A protein surface crowded with charges poses a chemical problem: every charged group that a binder covers must give up some of its water, and a new partner may or may not repay that cost. The site considered here, on an archaeal CRM domain-containing protein, was such a surface. Acidic, basic and nonpolar side chains mingled along a helix, with a strand and loops nearby.

Target sequence: MFQESNIQLGKQGITDNFIITLRGHFENHKQVKISVLKNARKNKEDVKAYADEILNRMGNKYTYKMVGFTIILRKWRNAVR

Starting nanobody: QVQLVESGGGLVQTGGSLRLSCAASGRTSSISRMGWFRQAPGKEREFVSSISWVVDITFYANSVKGRFTISRDNAKNTVYLQMNSLKAEDTAVYYCAAFELRKEGDGWTMVFNYWGQGTQVTVSS

Computed backbone of the complex, before any changes:
């Protein structure tokens, strides 16, 4: 049984430290839920922009989906085409 | 197919400024964001800055925050990087990048990333 990992994305946005923290979570998890806090967003388009940037920084072994204002990020063993 | 052409690099003194431009051409309608990476000799390519093509949200590496400003002109398919207060550590080849994402089911994946040929920025004392 694996444990889900959760982190929050606040008003500082996607910083170098956020990316380092996110990579750390994937050392022991295949999925991370990222809750985009109200002070970091106006609407769902902002959430998508954050999710797209996460893929930019994390690479092609990752996919995401959005549920409300939460980004569900998943790591795969092989690059996703 | 997307082609990216950078311009605006050069030689500048410490404390000076440069403005980089990157024009995108070809099948640009699927690009979700553009940005800049840089690579100094003997080092890995590192993130500098990026901007969403849809919303007013920008991102910066810690090392450039406060000194660099990214902006875009959607009508010209162009992204800009204003670089102020330049330091020797900013010396690198600067690459423009664009990313294409695709929706598959209820999720998103990165399909392609496109890179320019790079423009040299050299900061001397």
């Amino acid at each position: 049984m694996f444990q889900e990992s959760n982190i929050q994305l606040g008003k500082q946005g996607i910083t170098d430290n956020f990316i380092i923290t996110l990579r750390g979570h994937f050392e022991n998890h295949k999925q991370v839920k990222i809750s985009v806090l109200k002070n970091a967003r106006k609407n769902k388009e902002d959430v998508k922009a954050y999710a797209d940037e996460i893929l930019n920084r994390m690479g092609n072994k990752y996919t995401y989906k959005m549920v409300g204002f939460t980004i569900i990020l998943r790591k795969w063993r092989n690059a996703v085409r | 197919q997307v082609q990216l052409v950078e311009s605006g690099g050069g030689l500048v003194q410490t404390g000076g400024s440069l403005r980089l431009s990157c024009a995108a051409s070809g099948r640009t309608s699927s690009i979700s964001r553009m940005g800049w990476f840089r690579q100094a000799p003997g080092k890995e390519r590192e993130f500098v800055s990026s901007i969403s093509w849809v919303v007013d949200i920008t991102f910066y590496a810690n090392s450039v925050k406060g000194r660099f400003t990214i902006s875009r002109d959607n009508a010209k398919n162009t992204v800009y990087l204003q670089m102020n207060s330049l330091k020797a550590e900013d010396t690198a080849v600067y690459y423009c990048a664009a990313f294409e994402l695709r929706k598959e089911g209820d999720g998103w994946t990165m399909v392609f990333n496109y890179w320019g040929q790079g423009t040299q920025v050299t900061v001397s004392s």

All structures and effects on binding described here were inferred by computation, not observed. Residues are numbered sequentially along each chain, without an antibody numbering scheme. The nanobody's binding loops, CDR1 to CDR3, and its framework all met the target. Each round edited the incumbent, the best design up to then, which gave way only to a variant that ranked better.

Round 1 put valine in place of Arg33 in CDR1. The arginine had lain against target Asp52, Glu53 and Asn56, forming a salt bridge with Glu53. The variant was predicted to bind better and became the incumbent. Valine touched only Asp52, and the nanobody's Phe47 lost contact with Glu53. The salt bridge may not have repaid the cost of confining a long, charged side chain.

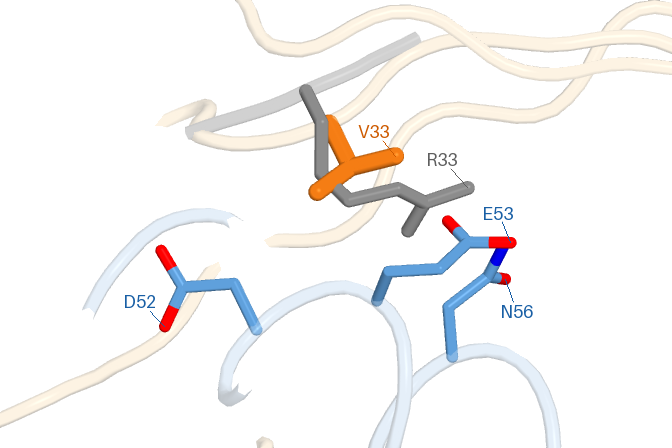
Valine in place of Arg33 near target Asp52, Glu53 and Asn56, with the old side chain gray, the new one orange and the target blue, as in every close-up. In every panel, a dashed line is a polar contact in that particular model; the text follows the consensus of the predictions, so the two can differ.

Round 2 placed leucine at Val54 in CDR2, and methionine at Leu101, arginine at Trp108 and asparagine at Thr109 in CDR3. On the target, Val54 had grazed Glu45, Leu101 had met Asp52 and Leu55, and Thr109 had met Thr63 and Val80. Trp108 had touched Lys48 and paired backbones with Tyr64. The ranking hardly moved. Leucine reached target Lys48, methionine kept the old contacts, and arginine met Thr63, Lys65 and Trp76. Asparagine took over the backbone pairing, which perhaps offset contacts lost by the nanobody's Asp106 and Met110.

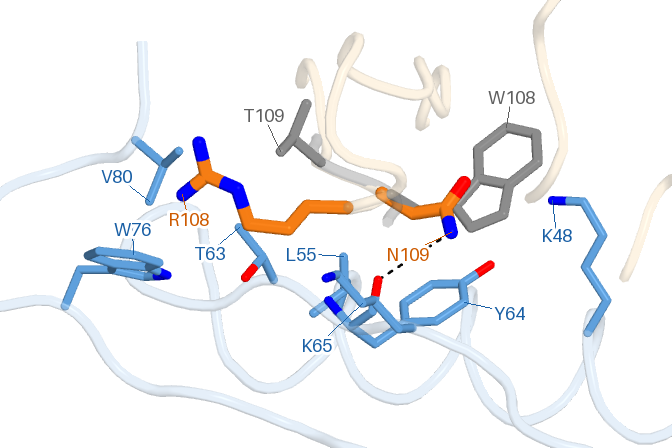
Arginine in place of Trp108 and asparagine in place of Thr109, near target Lys48, Thr63, Tyr64 and Lys65.

Round 3 combined threonine in place of Val54, arginine in place of Phe59, isoleucine in place of Arg102 and glutamate in place of Asp106. Phe59, in CDR2, had rested against target Ile14, Tyr50 and Glu53. Asp106 had formed a salt bridge with target Lys65, while Val54 and Arg102 had only brushed Glu45 and Arg81. Computed binding went down sharply, and no reliable complex emerged. A charge in the ring's largely nonpolar seat was a plausible cause, though not an isolated one.

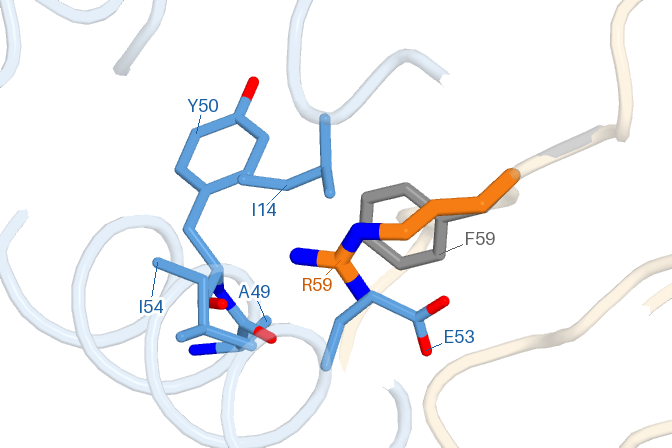
Arginine in place of Phe59, overlaid on the earlier pose near target Ile14, Tyr50 and Glu53.

Round 4 tried threonine in place of Val55, a CDR2 neighbor of target Glu45, with glutamate in place of the salt-bridging Asp106. Computed binding held level. The similarly shaped threonine kept its contact, while glutamate merely skimmed target Tyr64 and Lys65, suggesting that the bridge mattered little.

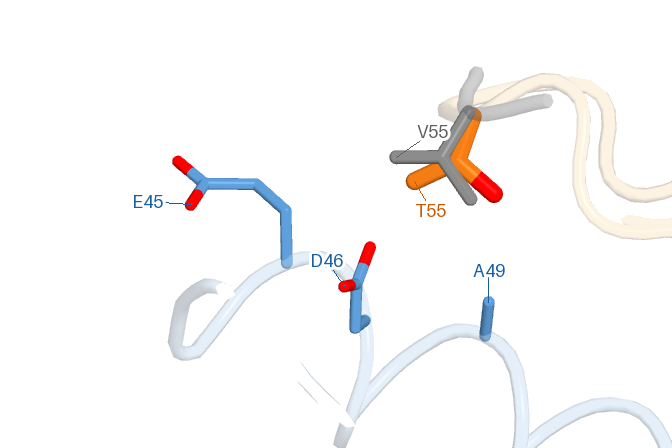
Threonine in place of Val55, near target Glu45, Asp46 and Ala49.

Round 5 introduced isoleucine in place of Phe59, the ring beside target Tyr50, and tyrosine in place of Thr109, beside target Thr63 and Val80. This variant ranked worse. Tyrosine added target Arg81, but isoleucine kept only Ile14 and Glu53. Losing the aromatic contact with Tyr50 may have outweighed the gains, though either edit could have been responsible.

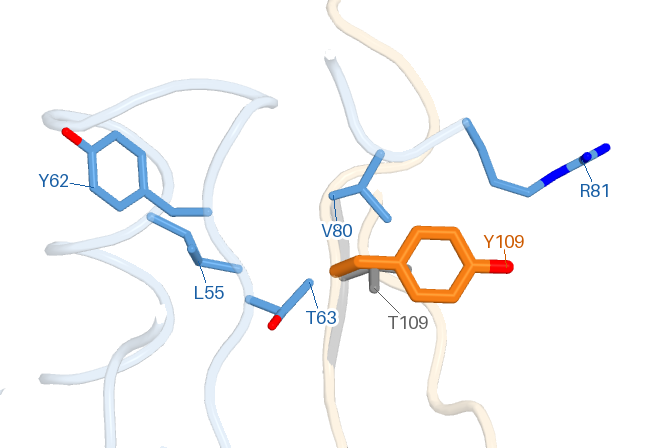
Tyrosine in place of Thr109, near target Thr63, Val80 and Arg81.

Round 6 put threonine in place of Gly107, which had grazed target Tyr64 and Lys65, and arginine in place of Thr109, the neighbor of Thr63 and Val80. Computed binding went up, and both edits were kept. Thr107 now touched target Thr63, while Arg109 lay along Val80 and Arg81 and hydrogen-bonded to the backbone of Arg81. Replacing glycine may have steadied CDR3, and arginine had the length to reach the target's chain end. Their shares could not be separated.

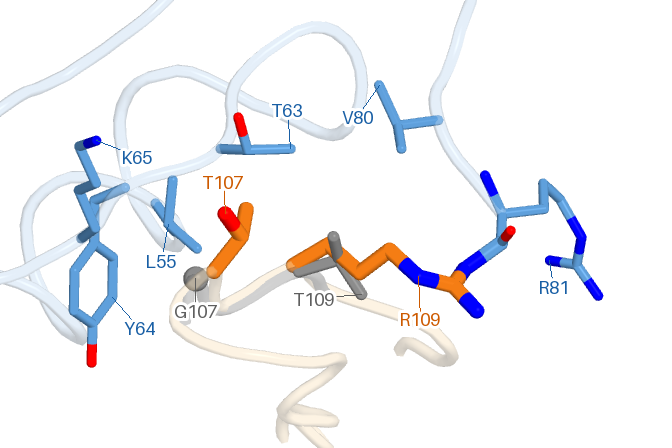
Threonine in place of Gly107 and arginine in place of Thr109, near target Thr63, Val80 and Arg81.

Round 7 tested glutamate in place of Val111, a CDR3 residue without a lasting target contact. The ranking stayed about the same. Glutamate found no partner either, so its charge presumably remained in water.

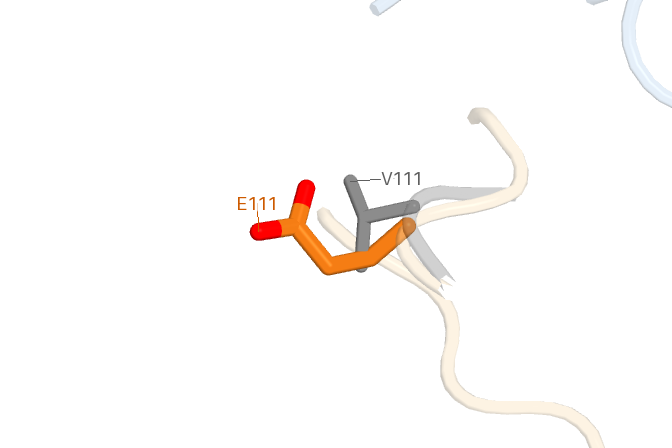
Glutamate in place of Val111, with no target residue near enough to draw.

Round 8 set isoleucine in place of Met110, which had leaned on the target loop at Gly59 and Asn60. Predicted binding was essentially unchanged. Isoleucine met target Leu55 instead, apparently an even exchange.

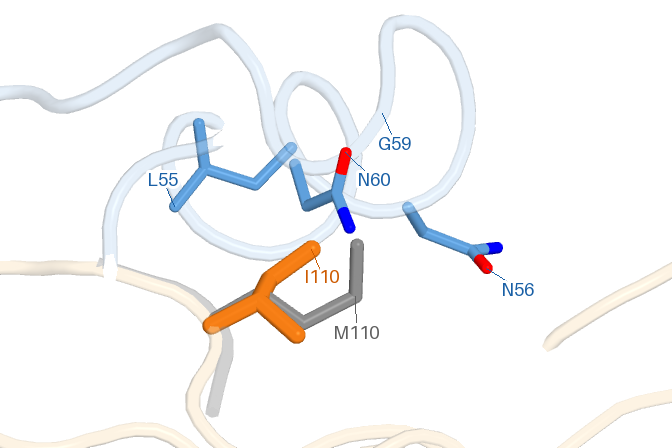
Isoleucine in place of Met110, near target Leu55, Gly59 and Asn60.

Round 9 tried alanine in place of Val33, beside target Asp52. The variant ranked level with the incumbent, although alanine only brushed target Asn56. The earlier gain here therefore probably came from removing arginine, more than from any contact valine made.

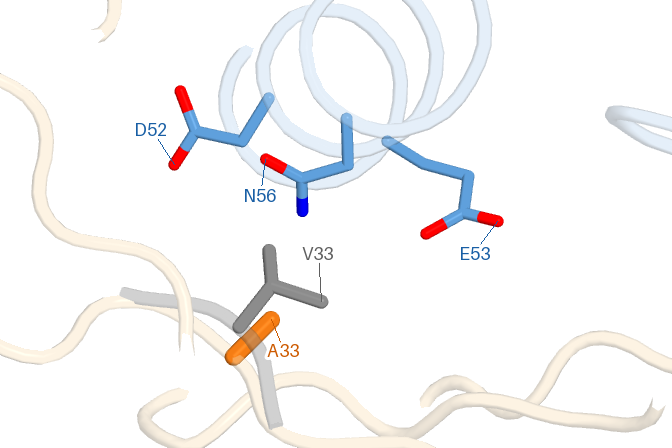
Alanine in place of Val33, near target Asp52, Glu53 and Asn56.

Round 10 paired arginine in place of Ser32, a CDR1 residue just within reach of target Asp52, with valine in place of Ile57, which had bridged target Asp46 and Tyr50 from CDR2. The design was predicted to bind worse. Arginine formed a salt bridge with Asp52, valine traded Asp46 for Ala49, and the nanobody's Trp108 lost target Lys48. The new ion pair seemingly could not cover its own cost or the altered packing.

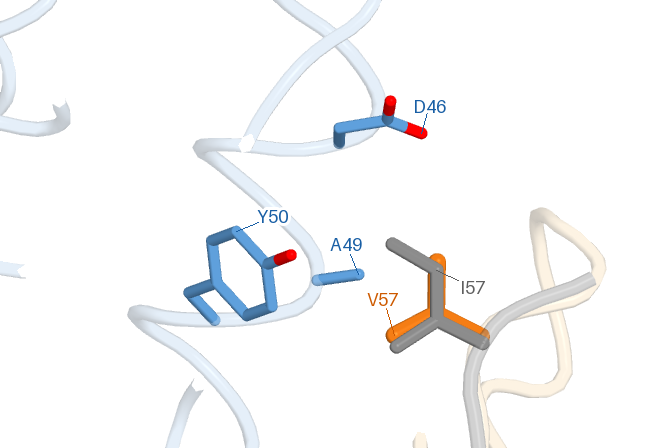
Valine in place of Ile57, near target Asp46, Ala49 and Tyr50.

Round 11 used alanine in place of Ser32, at the fringe of target Asp52, and isoleucine in place of Met110, beside target Gly59 and Asn60. Computed binding scarcely shifted. Alanine settled against Asp52 and isoleucine against Leu55 and Asn60, so the serine hydroxyl appeared dispensable.

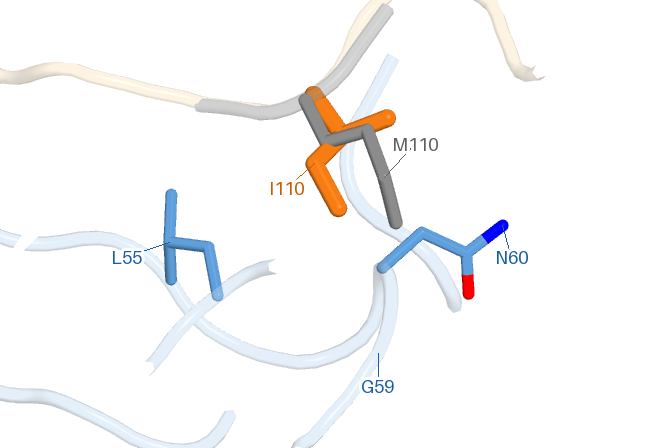
Isoleucine in place of Met110, with target Leu55, Gly59 and Asn60.

Round 12 put asparagine in place of Ser32, still in faint contact with target Asp52. No clear change in rank followed. The amide only skirted target Lys48 and Asp52, probably too loosely to matter.

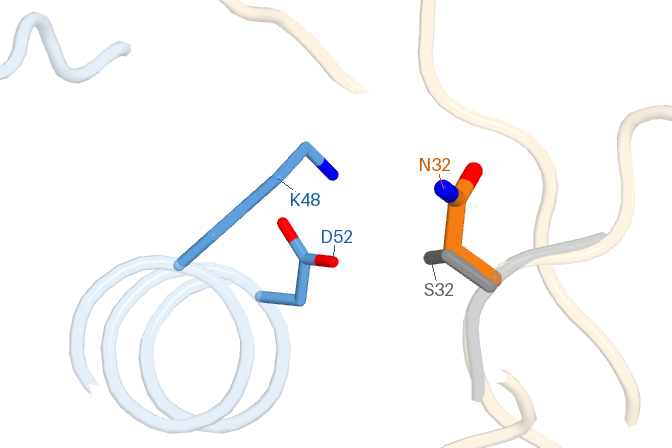
Asparagine in place of Ser32, near target Lys48 and Asp52.

Round 13 tested isoleucine in place of Thr107, which had rested on target Thr63. The variant was predicted to bind about as well. Isoleucine also reached target Lys65, whose salt bridge with the nanobody's Asp106 disappeared. The two changes may have cancelled, or both been minor.

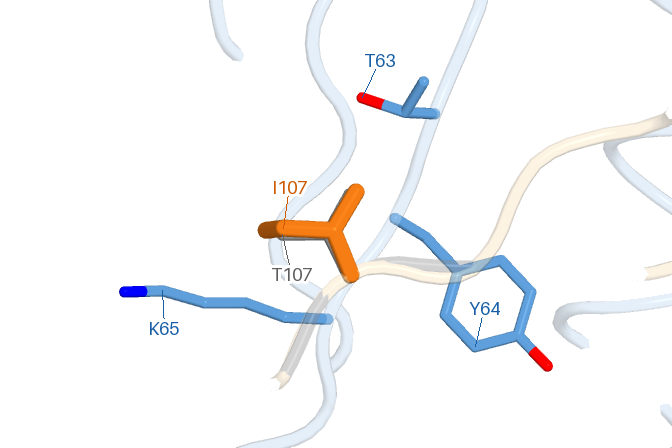
Isoleucine in place of Thr107, near target Thr63, Tyr64 and Lys65.

Round 14 placed lysine at Ser50, glutamate at Ile57, leucine at Phe59 and tyrosine at Met110. Ser50, in CDR2, had hydrogen-bonded to target Glu53. Ile57 and Phe59 had both touched target Tyr50, and Met110 had met Gly59 and Asn60. The variant ranked far worse, and its position on the target could not be modelled with confidence. New charges, including an acid near target Asp46, and the missing ring may have spoiled the CDR2 patch, although the bulky tyrosine was also suspect.

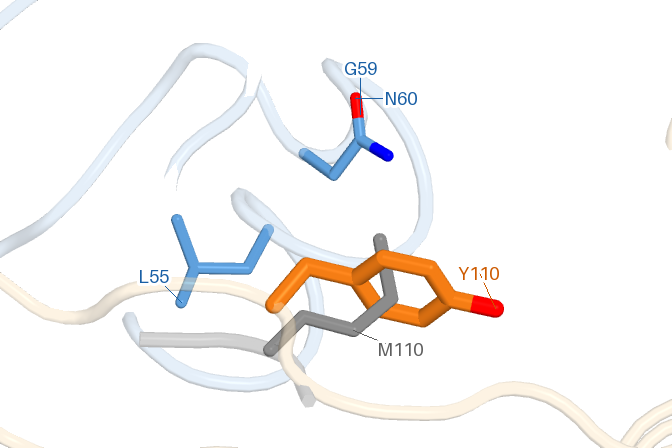
Tyrosine in place of Met110, overlaid on the earlier pose near target Leu55, Gly59 and Asn60.

Round 15 introduced arginine in place of Ser50, the hydrogen-bond partner of target Glu53. Computed binding went down. Arginine formed a salt bridge with Glu53 and touched Asn56, but also approached target Arg57. Repulsion and crowding probably outweighed the attraction.

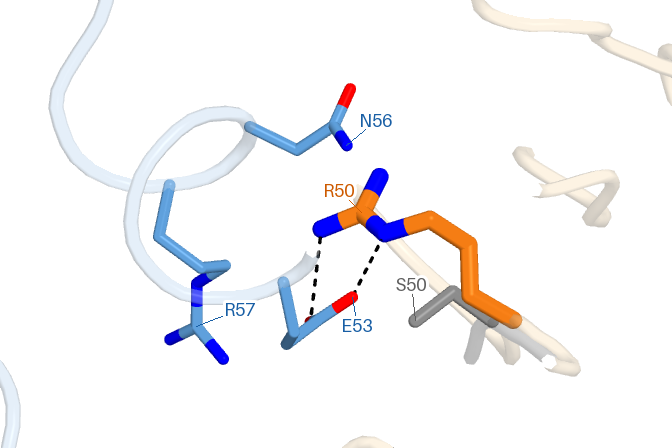
Arginine in place of Ser50, near target Glu53, Asn56 and Arg57.

Round 16 combined glycine in place of Asp56, leucine in place of Phe99, tyrosine in place of Trp108 and isoleucine in place of Met110. Asp56, in CDR2, had no stable contact. In CDR3, Phe99 had met target Asn56, Trp108 had met Lys48 and Tyr64, and Met110 had met Gly59 and Asn60. The variant ranked better and became the incumbent. Leu99 and Ile110 both added target Leu55, and Tyr108 preserved the old contacts, including the backbone pairing. Glycine touched nothing, but neighboring Val55 gained target Ala49. Closer nonpolar packing around Leu55 was a plausible reason, although Ile110 alone had earlier made no difference.

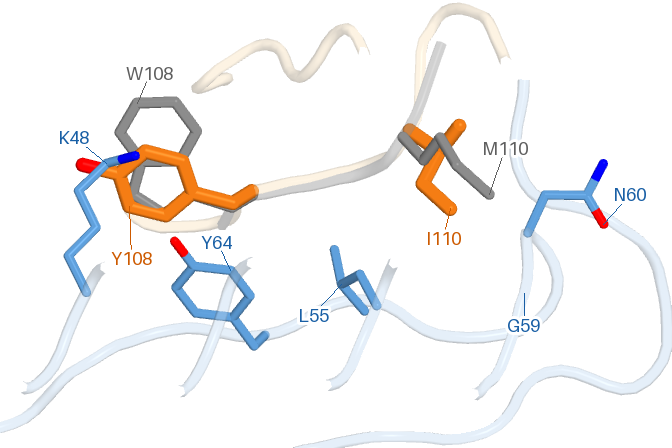
Tyrosine in place of Trp108 and isoleucine in place of Met110, near target Lys48, Leu55, Asn60 and Tyr64.

Round 17 placed alanine at Ser32, threonine at Val55, arginine at Lys103 and valine at Thr107. On the target, Ser32 had touched Asp52, Val55 had touched Glu45 and Ala49, and Thr107 had touched Thr63, while Lys103 had no regular partner. Computed binding remained about level. These conservative replacements kept the same contacts. The nanobody's Ile57 lost target Tyr50 and its Asp106 lost Lys65, without evident penalty.

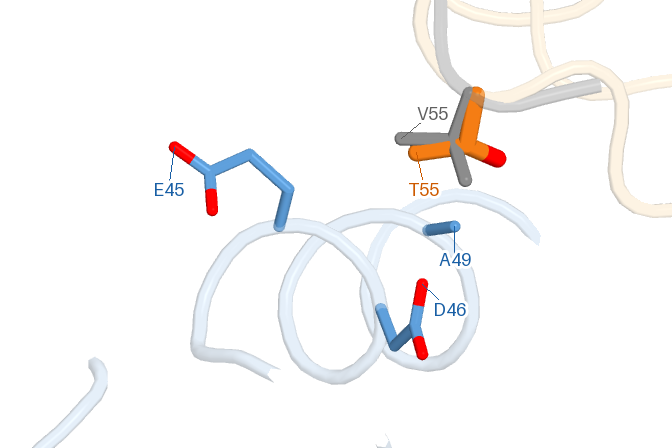
Threonine in place of Val55, with target Glu45, Asp46 and Ala49.

Round 18 returned to isoleucine in place of Thr107, beside target Thr63. The ranking again stood still. As before, isoleucine reached target Lys65 and the salt bridge from Asp106 vanished, suggesting that the bridge was expendable.

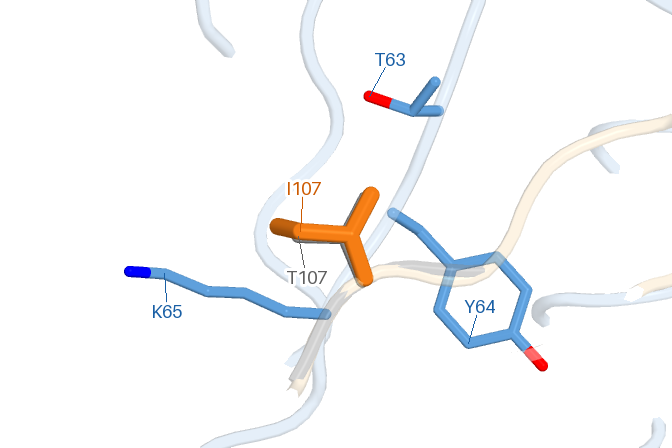
Isoleucine in place of Thr107, with target Thr63, Tyr64 and Lys65.

Round 19 tried proline in place of Thr58 in CDR2 and aspartate in place of Val111, neither of which had steadily touched the target. Predicted binding was much the same. Both replacements stayed out of contact, the likely reason for their indifference.

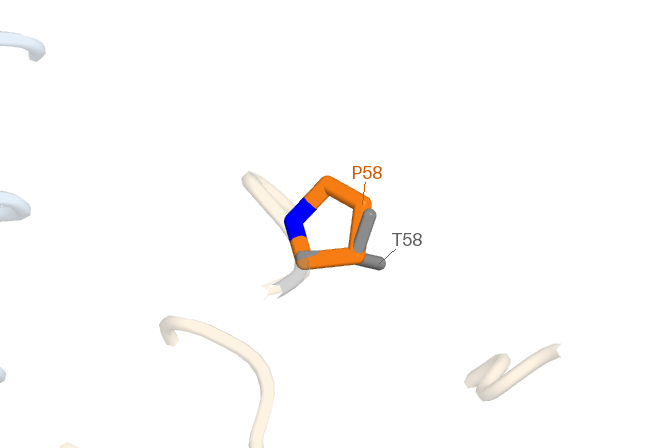
Proline in place of Thr58, with no target residue near enough to draw.

The best design was thus that of round 16, carrying Val33, Gly56, Leu99, Thr107, Tyr108, Arg109 and Ile110. It ranked far better than the starting nanobody, and its interface was predicted with confidence.

Final nanobody: QVQLVESGGGLVQTGGSLRLSCAASGRTSSISVMGWFRQAPGKEREFVSSISWVVGITFYANSVKGRFTISRDNAKNTVYLQMNSLKAEDTAVYYCAALELRKEGDTYRIVFNYWGQGTQVTVSS

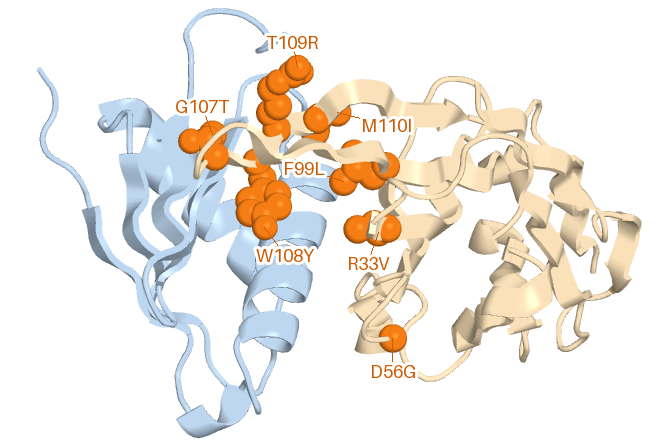
The final complex, with the target pale blue, the nanobody pale orange and the side chains that differ from the start as orange spheres.

The predictions favored covering this charged helix mostly with uncharged side chains. The nanobody kept an aromatic ring at position 59 and isoleucine at 57 around target Tyr50, with serine at 50 hydrogen-bonded to Glu53. Position 33 suited a small nonpolar residue, and aliphatic side chains at 99, 101 and 110 gathered around target Leu55. Along the target's strand and chain end, the favored combination was a branched residue at 107, an aromatic at 108 pairing its backbone with Tyr64, and arginine at 109 reaching Arg81. Framework Phe47 and Asn62, never edited, met target Arg57 and Asp16.

The predictions argued against arginine at nanobody positions 33 and 50, despite the salt bridges it formed. Less certainly, because other edits came along, they disfavored arginine at 32 and replacing Ile57 or Phe59. On this target, compact nonpolar packing and well-placed hydrogen bonds were expected to serve better than extra positive charge aimed at the helix.